User: The target is the HSR domain of human Sp110 nuclear body protein: MFTMTRAMEEALFQHFMHQKLGIAYAIHKPFPFFEGLLDNSIITKRMYMESLEACRNLIPVSRVVHNILTQLERTFNLSLLVTLFSQINLREYPNLVTIYRSFKRVGA
The starting nanobody, numbered sequentially like the target, is: QLQLVESGGGLVQAGGSMRLSCAASGSIIDDLMGWHRQAPGKQRELVAAIFVGITFYDDSVKGRFTISRDNTKNTVYLQMNSLKVEDTAVYYCARLATKRYEFDYWGQGTQVTVSS

Predicted complex (target, then binder):
């Protein structure tokens, strides 16, 4: 068992917690954020459909995203970060790039 | 099955530099990749890791070593500067498990010897 690996995951989790609101505000439109989460099994089909329905009912996308990220705290793993900072997401959500760079500094 | 092959090791004088390479047989773009080292009579220790461009370093190598990845070549690098005799070890490339039922995958290792 590698102590550094657990320390890395904890540091990334703590940073995720600190950046959660900023991430939510960077996600200004539902597509492809929720689809990425679904397709990578980060969220369930139920969570996906509830999130899209909330957006359809004019709940601000950033609030829907913040709620989803809060639910994902219990199941946080590195796959969430892979999905969140995918090339597609960084392209479609430019304000996410600054947050991604802050994650790159966590282990430096 | 993923295969990892290290290269670039050898003999170098203290204060010198060396770059290790780890060629992967498949895509490693989403993987947690690490460099480990094992000196004689000591346990294998993680030296540096890279995950989605995010890097981590053991305190003993911070500021001297740099891990990087070239996804187009499926290759991970370890640039080692200001080498010290205590950096002498066999260096291993690994794809590290990030999930409960995953296994680590290891390369064969490459010897780095730092002479005073």
């Amino acid at each position: 068992m590698f102590t550094m690996t657990r320390a890395m995951e904890e540091a990334l989790f703590q940073h995720f917690m600190h950046q959660k609101l900023g991430i939510a505000y960077a996600i200004h439109k539902p597509f492809p954020f929720f689809e990425g989460l679904l397709d990578n099994s980060i969220i369930t089909k139920r969570m996906y459909m509830e999130s899209l329905e909330a957006c359809r009912n004019l709940i601000p996308v950033s609030r829907v995203v913040h709620n989803i990220l809060t639910q994902l705290e219990r199941t946080f793993n590195l796959s969430l970060l892979v999905t969140l900072f995918s090339q597609i997401n960084l392209r479609e959500y430019p304000n996410l790039v600054t947050i991604y760079r802050s994650f790159k500094r966590v282990g430096a | 099955q993923l295969q990892l092959v290290e290269s670039g090791g050898g003999l170098v004088q203290a204060g010198g530099s060396m770059r290790l390479s780890c060629a992967a047989s498949g895509s490693i773009i989403d993987d947690l990749m690490g460099w480990h080292r094992q000196a004689p009579g000591k346990q294998r220790e993680l030296v540096a890791a890279i995950f989605v461009g995010i890097t981590f370093y053991d305190d003993s190598v911070k500021g001297r070593f740099t891990i990087s990845r070239d996804n187009t070549k499926n290759t991970v690098y370890l640039q080692m500067n200001s080498l010290k005799v205590e950096d002498t070890a066999v260096y291993y490339c690994a794809r590290l498990a990030t999930k409960r039922y995953e296994f680590d995958y290891w390369g064969q290792g490459t010897q780095v010897t730092v002479s005073s």

Reply: Every structure and binding outcome here rests on prediction rather than measurement.

User: Does L96R enhance binding to the target?

Reply: Yes, it is predicted to enhance binding. The binder's Leu96 in CDR3 only grazes target Thr5, whereas Arg96 forms a salt bridge with target Glu9. A long, positive side chain probably suits this spot because it can reach the acidic one. This candidate becomes the current lead.

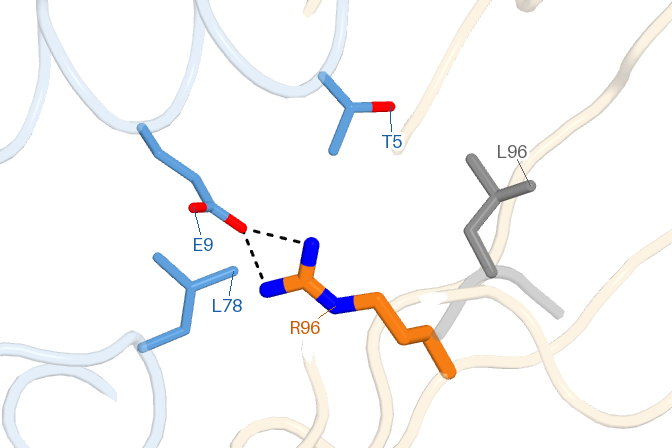
L96R, with the old side chain in gray, the new one in orange, and target Thr5, Glu9 and Leu78 in blue. Dashes in these pictures mark polar contacts in a single prediction; only those that persist from model to model count as bonds in the text.

User: Claim: adding V52I/K99S makes a better binder than the current lead. Agree or disagree?

Reply: Agree, it is predicted to bind far better. In CDR2, Ile52 keeps valine's contact with target Val82 and its backbone hydrogen bond to target Tyr100, and also reaches target Leu81. In CDR3, Ser99 gives up lysine's contacts with target Asn40 and Ser79. Fuller hydrophobic packing may help, but the two edits cannot be credited separately. Both carry forward.

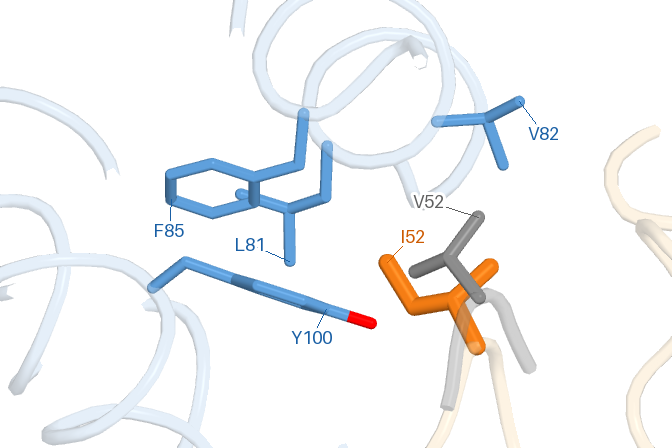
V52I beside target Leu81, Val82, Phe85 and Tyr100.

User: After F51Y/T98S, does the nanobody bind more or less avidly?

Reply: Much less avidly, by prediction. Binder Tyr51 keeps phenylalanine's contacts with target Leu78, Leu81 and Val82, and adds hydrogen bonds to the backbone there. Binder Ser98 still hydrogen-bonds to target Ser79 but no longer packs against it, and binder Ile52 trades packing on target Val82 for Tyr100. Burying a hydroxyl may cost more than the new bonds repay, though either edit could be responsible.

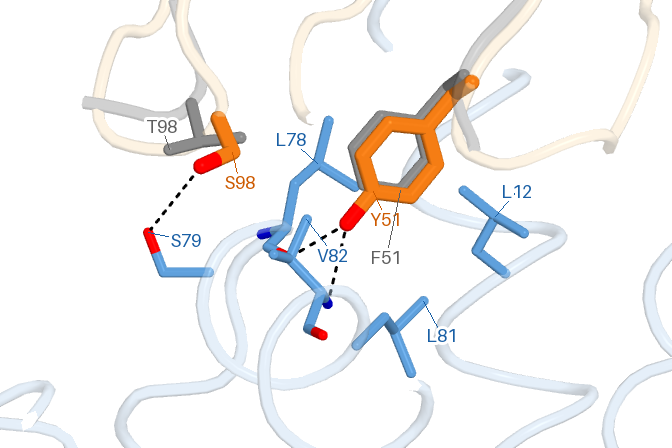
F51Y/T98S with target Leu78, Ser79, Leu81 and Val82.

User: Does F51N/R96M improve binding?

Reply: No, predicted binding falls sharply. The candidate has no reliable placement on the target, so its contacts cannot be interpreted. The edits remove both the ring lying against target Leu78, Leu81 and Val82 and the charge paired with target Glu9, and either loss could matter.

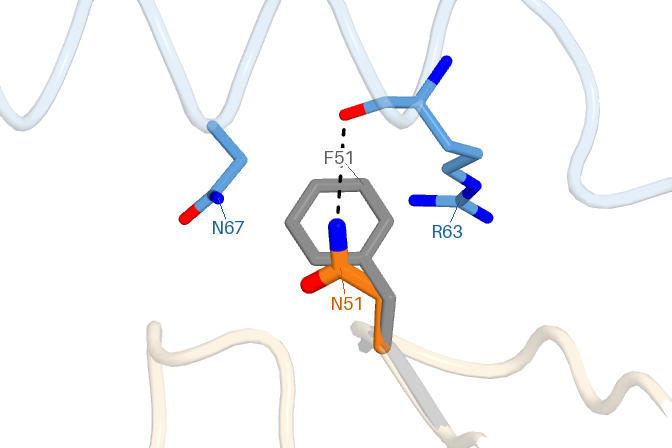
F51N, with the old binder overlaid on the new pose, near target Arg63 and Asn67.

User: Claim: D30N improves on the current lead. Agree or disagree?

Reply: Disagree; it is predicted to be about equal. Aspartate and asparagine at this CDR1 position both rest against target Val82, suggesting the charge matters little. Binder Phe56 loses its contact with target Val106, and the current lead stands.

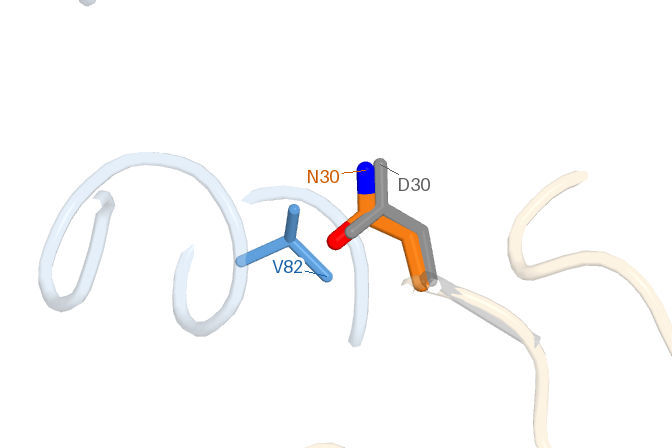
D30N next to target Val82.

User: After D30N/F51I, is binding more or less avid?

Reply: More avid, the prediction suggests. Binder Asn30 still touches target Val82. Binder Ile51 holds target Leu78 and Val82 but not Leu81, while binder Leu32 now reaches Leu78. The binder also loses Ile52's contact with target Leu81, Ile54's with target Leu12, and Thr98's hydrogen bond to target Ser79. Since D30N alone changes little, F51I likely supplies the gain, perhaps by fitting more snugly than a ring. Both edits join the current lead.

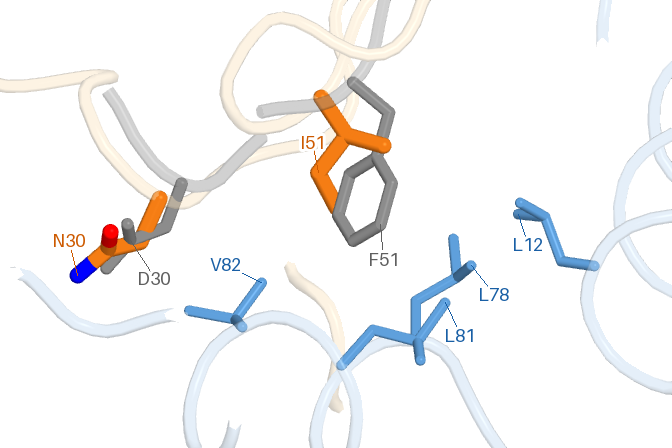
D30N/F51I with target Leu12, Leu78, Leu81 and Val82.

User: Does I54L enhance binding?

Reply: No, predicted binding is essentially unaltered. Either side chain at this CDR2 position lies against target Phe103 and Lys104, so the site seems to tolerate both branching patterns. Ile54 stays.

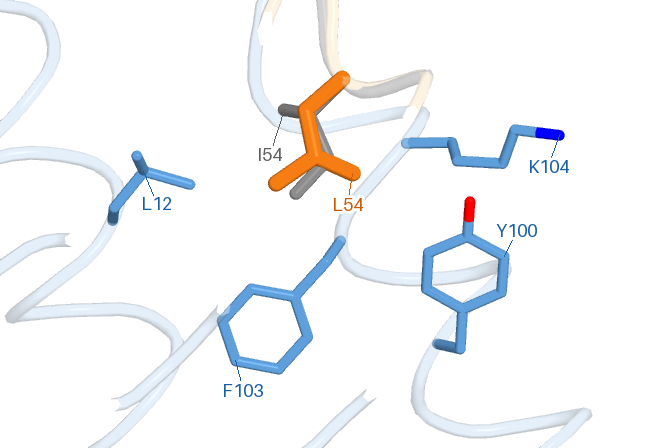
I54L among target Leu12, Tyr100, Phe103 and Lys104.

User: Claim: I52D/G53Q binds better than the current lead. Agree or disagree?

Reply: Disagree; it is predicted to bind far worse. Binder Asp52 hydrogen-bonds to target Tyr100 but loses isoleucine's packing against target Val82 and Phe85. Binder Gln53 gains a backbone hydrogen bond to Tyr100, which glycine only brushes, while binder Ile51 leaves target Leu78. A charge facing a hydrophobic patch is a plausible cause, although G53Q may contribute.

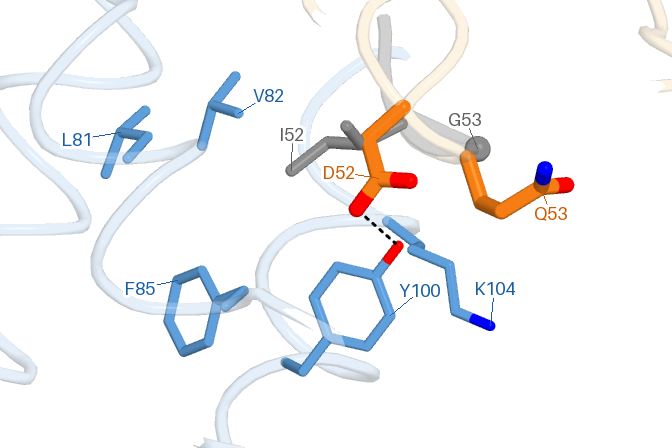
I52D/G53Q with target Val82, Phe85, Tyr100 and Lys104.

User: With A49Y/T98H, does the nanobody bind more or less avidly?

Reply: Far less avidly, in the model. Binder Ala49 hardly reaches the target, whereas Tyr49 presses against target Met4, Thr5 and Met8 and hydrogen-bonds to Thr5. Binder His98 hydrogen-bonds to target Ser79 but swaps target Leu78 for Val82. Other contacts shift too, with binder Leu32, Leu46 and Phe56 losing target Met8, Met4 and Leu12, respectively. The added bulk may disturb the existing fit, and neither edit is kept.

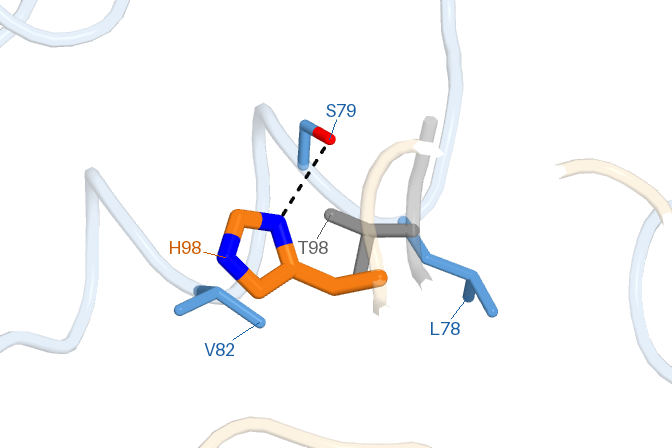
T98H beside target Leu78, Ser79 and Val82.

User: Does T98A/R100G strengthen binding?

Reply: Yes, predicted binding is stronger. Binder Ala98 packs against target Leu78 and Ser79 as threonine does, and now hydrogen-bonds to both, backbone to backbone. Binder position 100 has no lasting target contact as arginine or glycine. A smaller side chain may let CDR3 settle closer, and glycine may help the loop bend, but their effects are not separated. This candidate becomes the current lead.

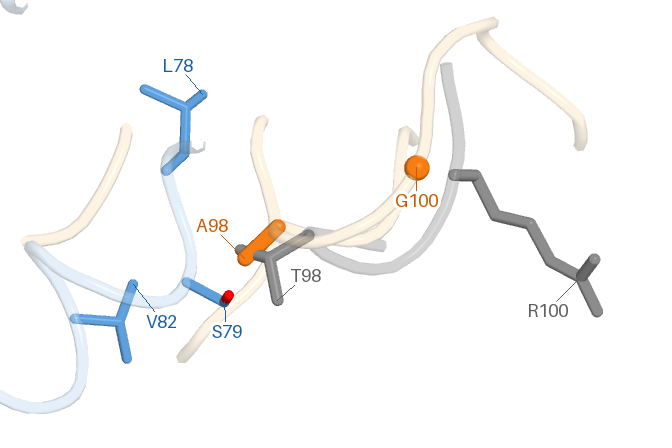
T98A/R100G with target Leu78, Ser79 and Val82.

User: Claim: I51V/S99K is a better binder than the current lead. Agree or disagree?

Reply: Disagree; it is predicted to bind slightly worse. Binder Val51 loses target Leu78 and only skims Val82. Binder Lys99 hydrogen-bonds to the backbone of target Asn40 and leans on target Ser79, which serine scarcely touches. Valine may be a little too short for the patch, though the lysine could also carry a cost.

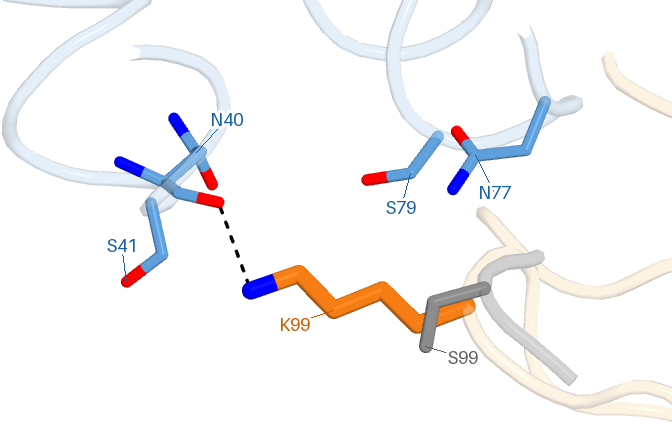
S99K near target Asn40, Ser41, Asn77 and Ser79.

User: After I52P/A98T, is binding more or less avid?

Reply: Much less avid, as computed. Binder Pro52 retains target Val82 and the hydrogen bond to Tyr100 but loses Phe85, while binder Thr98 keeps alanine's contacts. Nearby, binder Leu32 and Ile51 both leave target Leu78, and Ile51 also leaves Val82. Rigid proline may distort CDR2, or threonine may shift the fit. Both are dropped.

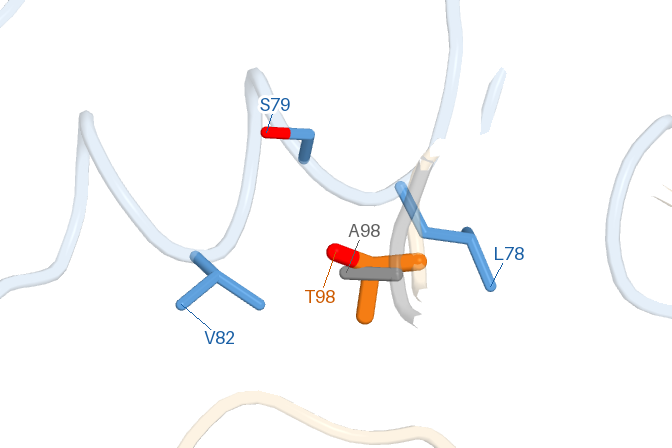
A98T beside target Leu78, Ser79 and Val82.

User: Does I52P/S99K enhance binding?

Reply: No, it greatly reduces predicted binding. Binder Pro52 again loses target Phe85, and binder Lys99 again reaches target Asn40 and Ser79. Binder Ile51 loses target Val82, while binder Phe56 exchanges target Leu12 and Val106 for Met4. Both proline candidates fare badly, which fits a disturbed CDR2, although neither isolates that edit.

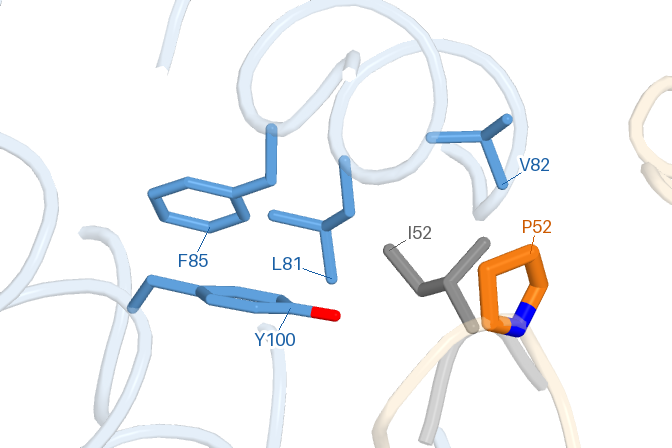
I52P with target Leu81, Val82, Phe85 and Tyr100.

User: Claim: F56V/A98F beats the current lead. Agree or disagree?

Reply: Disagree; it is expected to bind far worse. In CDR2, Phe56 spans target Met8, Leu12, Val106 and Gly107, whereas Val56 keeps only Met8. Binder Phe98 rests on target Ser79 and Val82 but loses the backbone hydrogen bonds to Leu78 and Ser79, and both it and binder Leu32 leave Leu78. Valine may underfill one site while phenylalanine crowds the other, and their shares cannot be told apart.

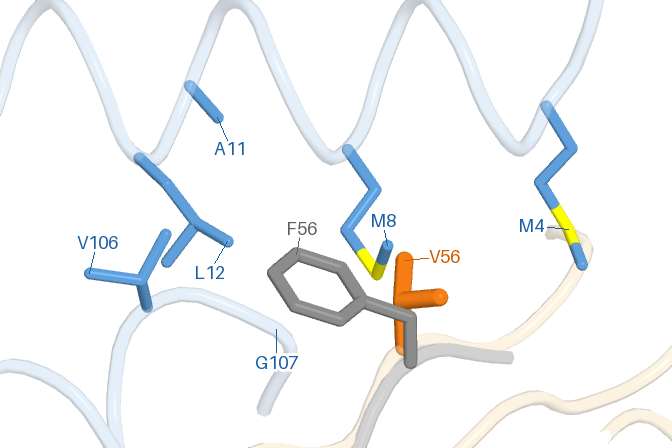
F56V with target Met8, Leu12, Val106 and Gly107.

User: After I52L/S99K, does the nanobody bind more or less avidly?

Reply: Less avidly, the prediction suggests. Binder Leu52 keeps target Val82 and Tyr100 but touches Leu81 instead of Phe85, and binder Lys99 contacts target Asn40 and Ser79. Binder Ile51 loses Val82, and binder Ala98 loses its backbone bond with Ser79. Side-chain shape at 52 may matter, or lysine may unsettle CDR3, so the cause remains open. Neither edit is kept.

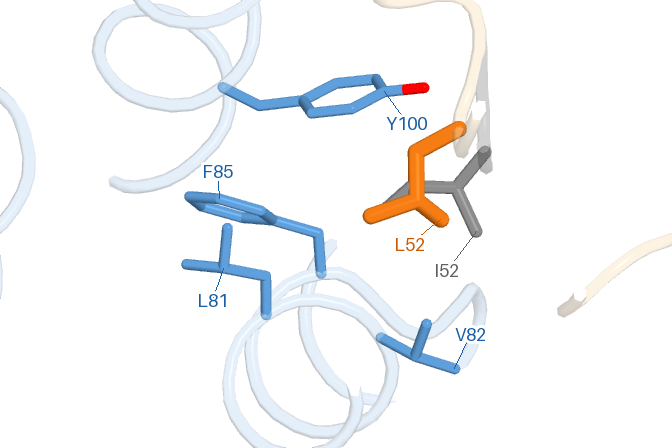
I52L beside target Leu81, Val82, Phe85 and Tyr100.

User: Which design is best overall?

Reply: The one carrying D30N/F51I/V52I/L96R/T98A/K99S/R100G, which has a confidently modelled interface and is predicted to bind far better than the starting nanobody. Its sequence is: QLQLVESGGGLVQAGGSMRLSCAASGSIINDLMGWHRQAPGKQRELVAAIIIGITFYDDSVKGRFTISRDNTKNTVYLQMNSLKVEDTAVYYCARRAASGYEFDYWGQGTQVTVSS

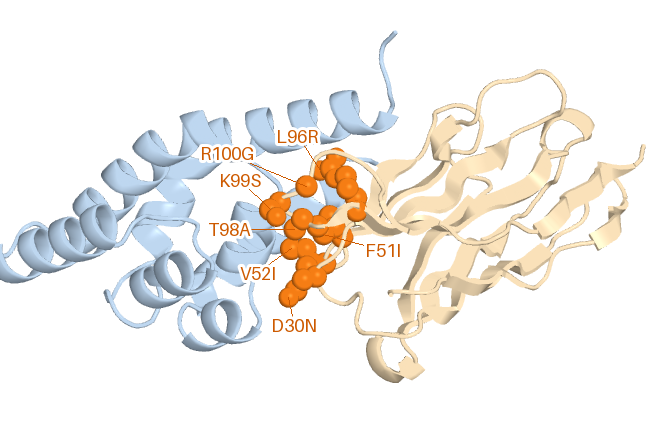
The final complex, with the target in pale blue, the binder in pale orange, and side chains that differ from the start as orange spheres.

User: What does this target want from a binder?

Reply: The predictions favor a mostly hydrophobic surface centered on CDR2. Binder Ile51 and Ile52 cover target Leu78, Val82 and Phe85, with a backbone hydrogen bond from Ile52 to target Tyr100. Isoleucine or leucine at binder position 54 meets target Phe103 and Lys104, and the ring of binder Phe56 spans target Met8, Leu12, Val106 and Gly107. Binder Leu32 adds packing against target Met8 and Leu78, and framework Leu46 against target Met4 and Thr5.

In CDR3, they favor a positive Arg96 paired with target Glu9 and a small Ala98 whose backbone bonds to target Leu78 and Ser79. Binder Ser99 and Gly100 accompany gains without forming steady contacts.

The predictions argue against polar groups at binder position 51, aspartate or proline at 52, a smaller side chain at 56, and bulky rings at 49 or 98, though each warning comes from paired edits. Extra hydrogen bonds alone do not ensure better predicted binding, and preserving the hydrophobic fit appears to matter more.